# Mutating a minibinder against an antitoxin SocA-like protein

The target was the antitoxin SocA-like Panacea domain-containing protein from endosymbiont GvMRE of Glomus versiforme.

Target sequence: MIMEKKQTKILNIVPLSLAKYFYEKGIEDIGVIQDLIYLTYLEVLKKENILLFSEEWQAWNSGPVIESVFYAMNENWKDKDRKKLFQKTLPLTQKNIIKHCEKQIKDYQIIEQEKDQYKLLGAVQTEPWKLARRNLDNELEKNKIETADIIRFAQQQIRI

Starting binder sequence: MDRRERAPAFYLIMRYFSPEFRKGASPEERLELIEKFAERYGPELVAEAAEYVEYILRRRRRR

A model of the two together, with the target as the first chain:
């Protein structure tokens, strides 16, 4: 009986704090920000067995979405409104998490330089996202991505 | 129209327009894309998504 093998801890970082970090580094596209948050979330989960936050990911047609970030930024998409939003947003302070965010920015800069945004879209359309969409016929429908599926994907269990 | 009801359509359109506009789609190609999506999702939402993408692209060029 293996009941305590997979303890995953939750940091409860405010998701908008991650968006603030990427925005202040010059990344203004809400879609790119969503993708970078997801990739950071996966990497921290893979490397440290930590969930950045408890809010569930949603499988929208174009990729995973954290709705709290989307709605906050979608209402405030011009620069002066974004600055007001982020002045009130708690900053990201955990150095190990910031290092992961920096890695995602470096990887994204290569994609941006090559003008191949479809690579980023493909990178976030992972198996957990595909599972959440498997029975959706309407492209505008959305569905929860099961956190357990994300954990399983990020950990890539190896068995003999 | 409530913004929550529009959100998935706006995101889908914006995520489609962003890479196409970045590749340097001609004015004719952009217009065709806008007209196609406008028939399906309504011209106002599509114009808003196109305006958003153009705003982001313009800021990157200006630095």

All structures and binding outcomes here were computed, and none was tested by experiment.

## A9T and Y55K

The first design, A9T with Y55K, was predicted to be a large regression from the starting binder. Binder A9, in helix 1, had rested against target L140, and binder Y55, in helix 3, against target W77. The mutant could not be placed reliably on the target. Either a branched side chain at 9 or the loss of the ring at 55 could have been responsible. The starting binder remained the working design.

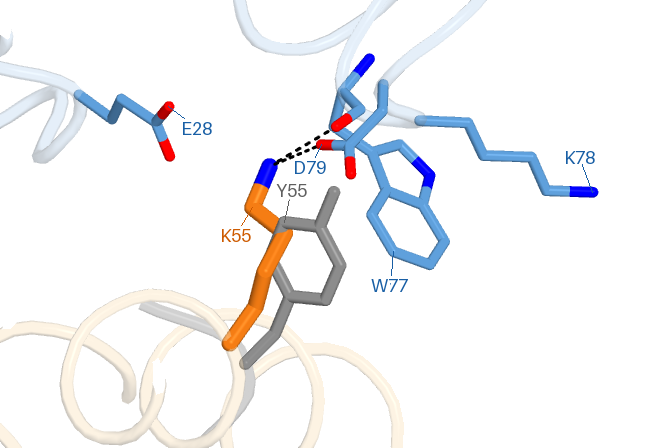
Binder mutation Y55K, old side chain in gray and new in orange, with target E28, W77, K78 and D79 in blue. Dashes in these pictures mark polar contacts in a single prediction; some don't hold up in repeat predictions, and the text doesn't count them.

## R4S and F10W

The R4S and F10W variant outperformed the working design in predicted binding. In helix 1, binder position 4 only grazed target K142 as either residue. Binder F10 had lain against target F70 and N74, whereas W10 lay against F70 and I30. The larger ring may have suited these hydrophobic partners, and serine removed a positive charge near a lysine, but neither mutation was tested alone. Both were carried forward.

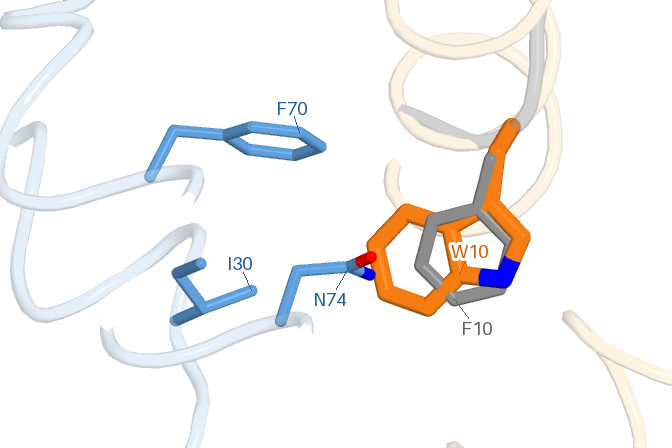
F10W with target I30, F70 and N74.

## A9W

Given A9W, binding was expected to be greatly diminished. The contact between binder A9 and target L140 gave way to a complex with no dependable arrangement. Together with the earlier design containing threonine here, this suggested little room for more than a methyl group. Alanine stayed.

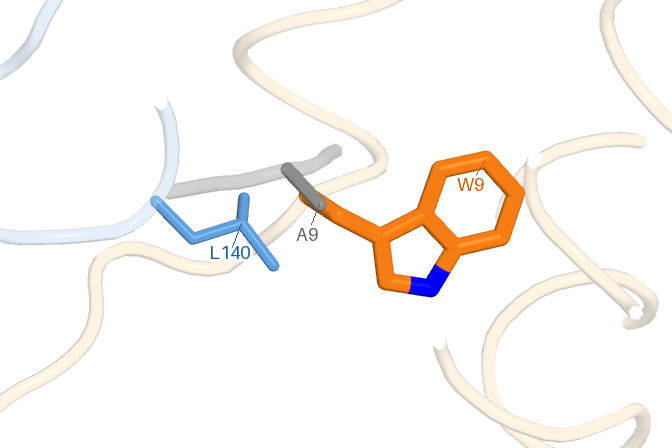
A9W with target L140.

## E20L

With E20L, the binder was predicted to hold the target about as tightly as the working design did. Binder E20, in helix 1, had hydrogen-bonded to target Y118, while leucine only brushed Q117 and Y118. Contacts also shifted near the start of the helix, where binder A7 gained a backbone hydrogen bond with target L140. The bond to Y118 therefore seemed dispensable or compensated. The mutation was not kept.

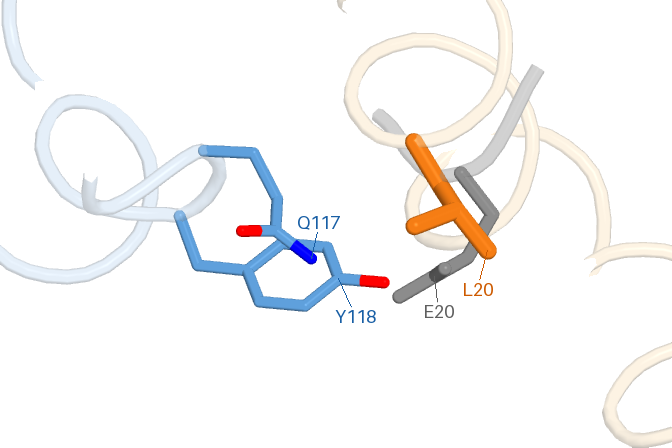
E20L with target Q117 and Y118.

## A7S

The computed verdict on A7S was sharply reduced binding. Binder A7 sat in helix 1 against target W60, F70 and Y71, and serine touched the same residues. A hydroxyl is costly to bury without a hydrogen-bond partner, which may explain why it fared badly among these aromatic rings. Farther along, binder S18 lost its hydrogen bond to target D29. A7 was retained.

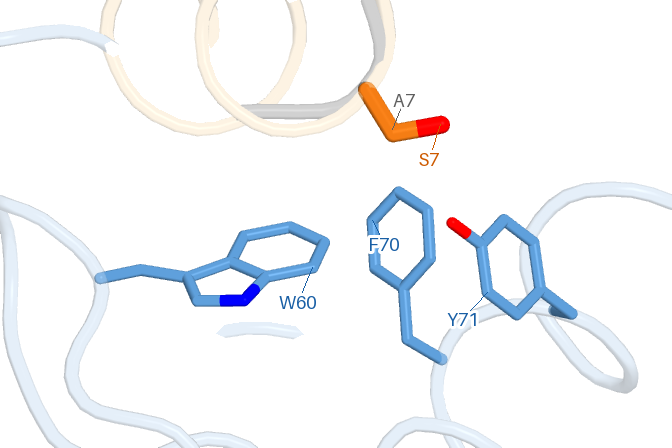
A7S with target W60, F70 and Y71.

## I56D

I56D was modelled as a major step back from the working design. Binder I56, in helix 3, had nestled against target E28 and D29. Aspartate replaced that packing with a negative charge beside these acidic residues, so repulsion was the likely cause. The mutation was dropped.

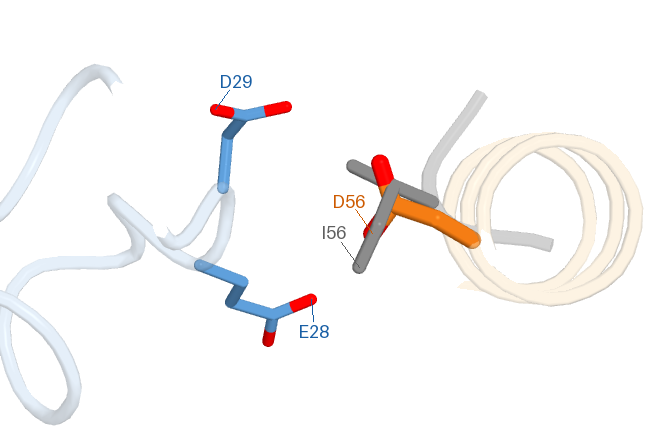
I56D with target E28 and D29.

## E5Q and Y52Q

The variant with E5Q and Y52Q fell far short of the working design in predicted binding. Binder Y52, in helix 3, had hydrogen-bonded to the backbone of target E28 and I30 while packing against I30 and W77. Glutamine kept only the W77 contact. In helix 1, binder Q5 still touched target L140 but lacked the hydrogen bond from E5 to target N138. The tyrosine looked like the greater loss, although the pair left that unproven. Neither was kept.

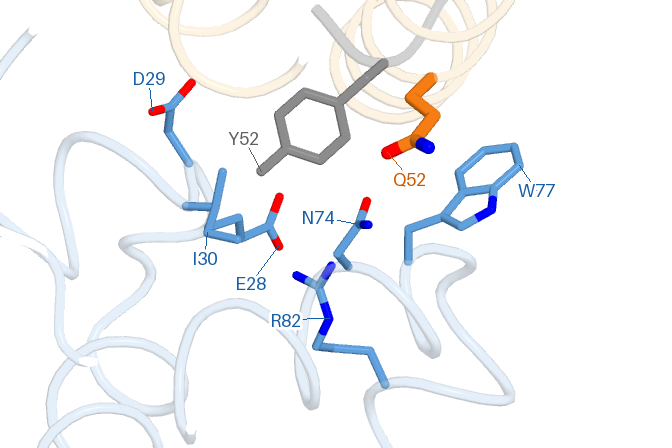
Y52Q with target E28, D29, I30, N74, W77 and R82.

## E51I

Given E51I, expected binding was essentially unaltered. Binder E51, in helix 3, had leaned on target W77, which isoleucine scarcely reached. That contact apparently mattered little, and a hydrophobic side chain brought no benefit without a close fit. E51 stayed.

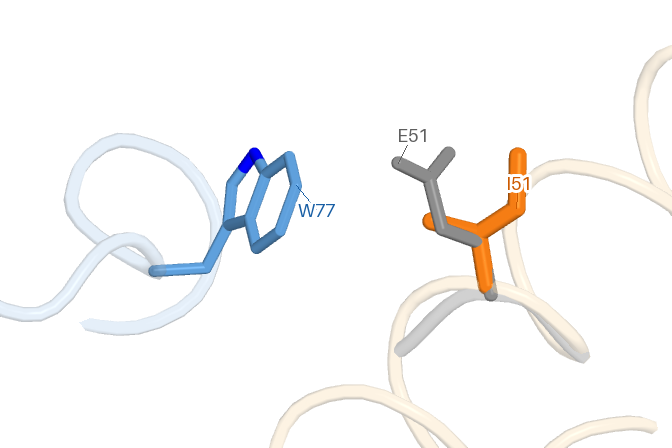
E51I with target W77.

## K23A

K23A produced a binder predicted to be looser than the working design. Binder K23, in helix 1, had made only glancing contact with target K115 and Y118, and alanine made no lasting contact. Losing so little did not readily explain the decline. Lysine was retained.

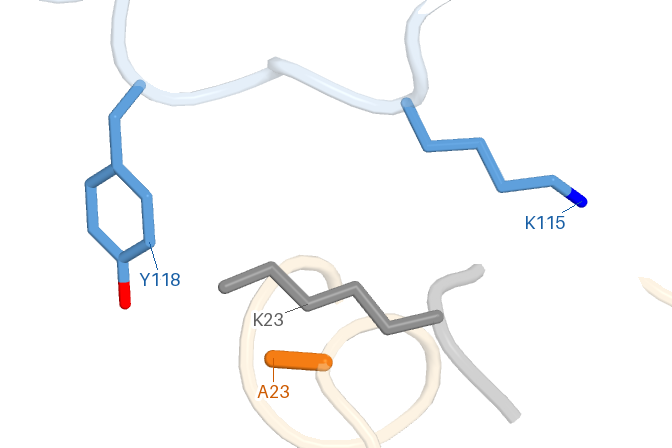
K23A with target K115 and Y118.

## M14N

For M14N, the prediction was much weaker binding. Binder M14, in helix 1, had lightly touched target D29, I30 and G31, while asparagine skimmed only D29. Hydrogen bonds from binder S18 to target D29 and from binder Y52 to the backbone of target E28 also disappeared. Methionine may have supported the packing that positioned those residues, a role poorly suited to a short polar side chain. M14 stayed.

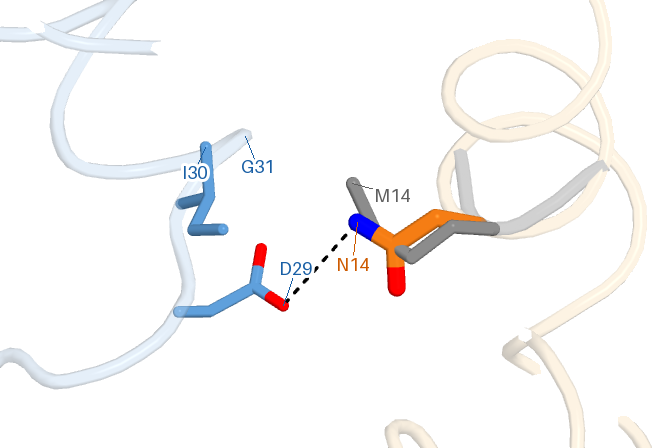
M14N with target D29, I30 and G31.

## Y52I

Y52I came out as a severe regression in predicted binding. Binder Y52 had linked the backbone of target E28 and I30 with the W77 side chain, but the isoleucine design had no trustworthy bound structure. This single mutation showed that hydrophobicity alone was insufficient, probably because isoleucine lacked both the reach and the hydroxyl of tyrosine. It was discarded.

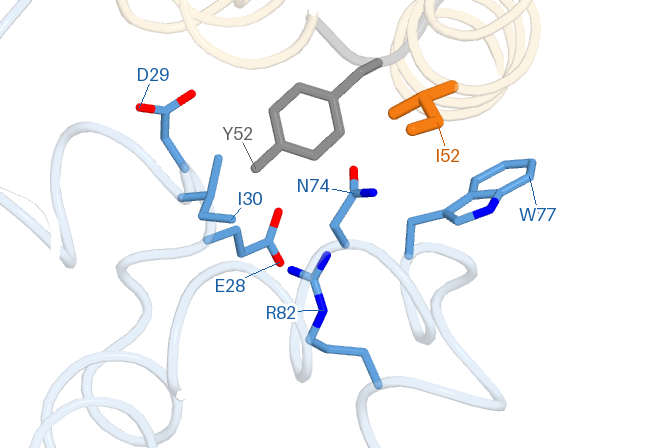
Y52I with target E28, D29, I30, N74, W77 and R82.

## K23I

The K23I variant underperformed the working design in modelled binding. Isoleucine packed against target Y118, which binder K23 had hardly touched. However, binder P19 lost its contact with Y118, and binder E20 lost its hydrogen bond there and approached the like-charged target D29. Since alanine had also fared worse, the lysine's charge may have helped near this acidic surface. K23 stayed.

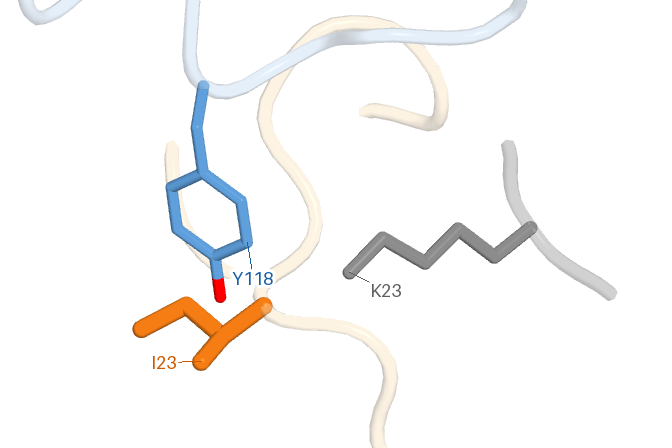
K23I with target Y118, the old binder overlaid on the new pose.

## A7G and R15I

Given A7G and R15I, both in helix 1, binding was expected to diminish. Glycine withdrew from target W60, F70 and Y71, where the methyl group of binder A7 had fitted. Binder R15 had formed a salt bridge with target D35 and lain along G31, S62 and L121, while isoleucine merely grazed S62. Either loss could have explained the result, and both mutations were dropped.

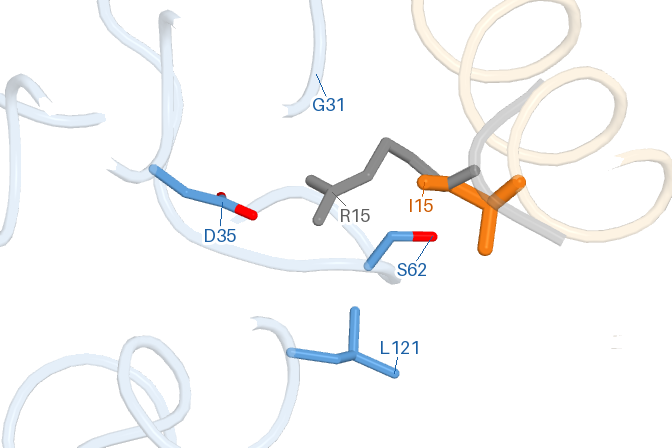
R15I with target G31, D35, S62 and L121.

## P8Q and R22A

With P8Q and R22A, the binder was predicted to be tighter than the working design. Binder Q8 preserved the proline's contacts with target W60, L140 and K142 and added a hydrogen bond to the L140 backbone. Binder S4 also gained a hydrogen bond to target K142. Farther along helix 1, binder A22 gave up the arginine's salt bridges with target D29 and E112 and its contact with Q117. The new bonds may have outweighed those losses, but the credit could not be divided. Both mutations joined the working design.

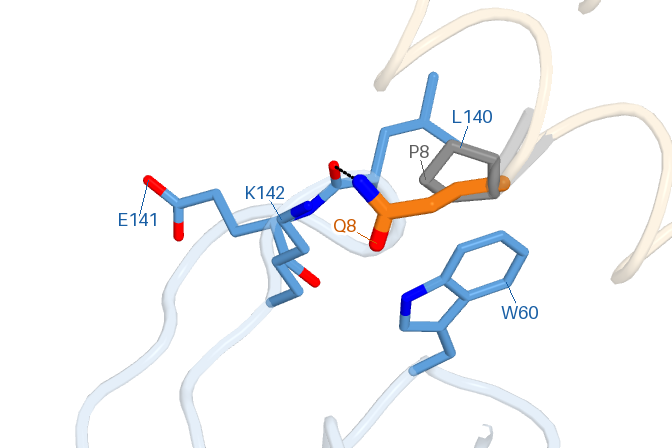
P8Q with target W60, L140, E141 and K142.

## E5D and Y41Q

The computed verdict on E5D with Y41Q was greatly reduced binding. Binder Y41, in helix 2, had packed against and hydrogen-bonded to target E139, and binder E5 had rested on target L140. Both replacements only brushed L140, and the salt bridge from binder R40 to target E139 vanished. The shorter side chains seemed to loosen the hold on this target loop, with the share of each unknown. Neither was adopted.

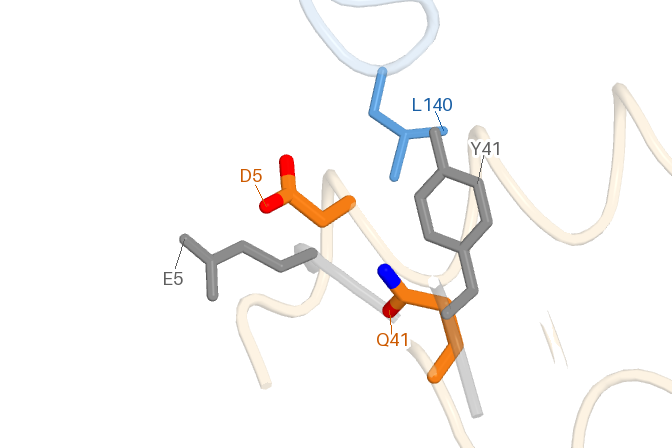
Y41Q and E5D with target L140, the old binder overlaid on the new pose.

## Y52W

Y52W was a predicted regression from the working design. Tryptophan kept the binder's packing against target I30 and W77 and added D29, but lost the tyrosine's hydrogen bonds to the E28 and I30 backbone. The decline was smaller than with isoleucine or the design containing glutamine, suggesting that an aromatic ring did part of the job and the hydroxyl completed it. Y52 stayed.

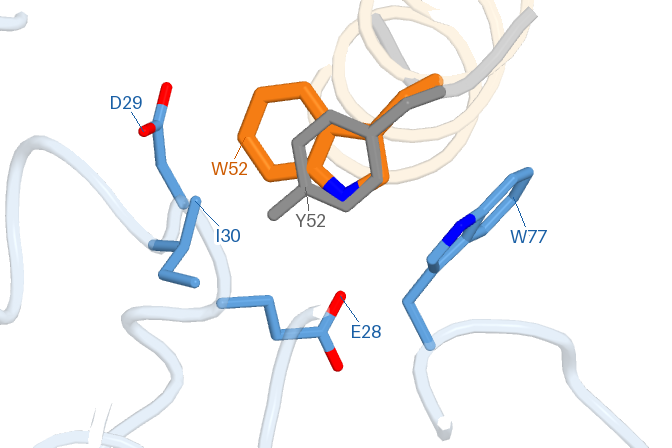
Y52W with target E28, D29, I30 and W77.

## P19A

The P19A variant surpassed the working design in predicted binding. Binder position 19 touched target Y118 as either residue. Binder E20 gained packing against Y118, and binder E51 gained a salt bridge with target K78. Proline cannot donate a backbone hydrogen bond, so alanine may have let helix 1 settle more favorably. P19A was carried forward.

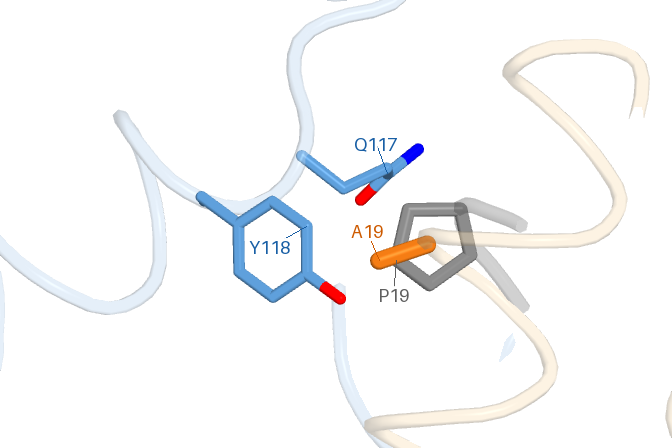
P19A with target Q117 and Y118.

## Y16T and Y55F

Given Y16T and Y55F, expected binding stayed about level. In helix 1, threonine mostly gave up the contact between binder Y16 and target Y118. Binder Y55 had packed against target W77 and D79, hydrogen-bonding to D79 and the W77 backbone. Phenylalanine lost those bonds but lay against W77 and R82, so the ring appeared to matter more than the hydroxyl. The pair was not kept.

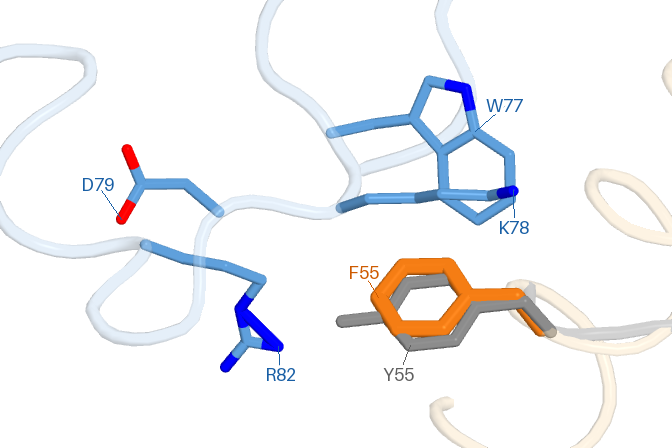
Y55F with target W77, K78, D79 and R82.

## Y16T

Y16T alone gave a binder predicted to be about as tight as the working design. Threonine again made little contact with target Y118, and binder S18 lost its hydrogen bond to target D29, while binder E5 gained contact with target L140. Position 16 thus seemed tolerant, making it unlikely that Y16T had masked a large effect of Y55F. Y16 stayed.

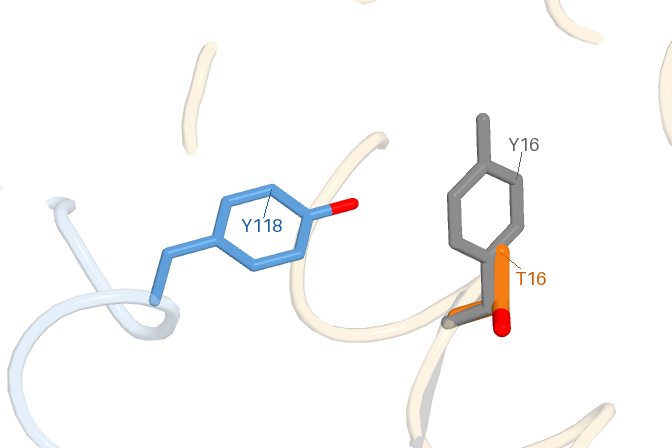
Y16T with target Y118.

## The final design

The best design carried R4S, P8Q, F10W, P19A and R22A. It was predicted to bind far better than the starting binder, with a confidently modelled interface.

Final binder sequence: MDRSERAQAWYLIMRYFSAEFAKGASPEERLELIEKFAERYGPELVAEAAEYVEYILRRRRRR

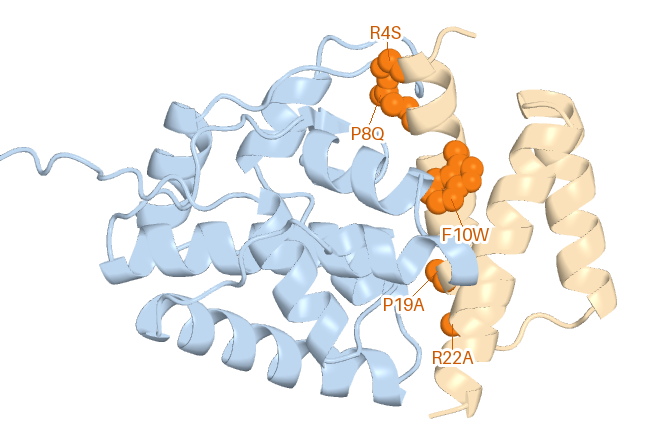
The final complex, with the target in pale blue, the binder in pale orange and the side chains that differ from the start as orange spheres.

## What this target wants from a binder

In binder helix 1, the predictions favored alanine at 7 against target W60, F70 and Y71, alanine at 9 against target L140, and alanine over proline at 19. They also favored keeping M14 and K23, despite their light contacts. Binder W10 against target I30 and F70, and binder Q8 bonding to the target L140 backbone, each belonged to a favored pair of mutations. Binder Y11, never mutated, packed broadly against target W60, F70 and their neighbors.

The modelled polar anchors included binder R15 with target D35, and binder R40 and Y41 with target E139, although none was tested alone. In helix 3, the predictions favored tyrosine at 52 for both packing and backbone hydrogen bonds, and isoleucine over aspartate at 56. Either tyrosine or phenylalanine served at 55 against target W77. Binder positions 16, 20 and 51 tolerated the substitutions tried.

The predictions disfavored a hydroxyl at binder position 7, bulk at 9, a short polar residue at 14, every replacement tried for Y52, and negative charge at 56 facing target E28 and D29.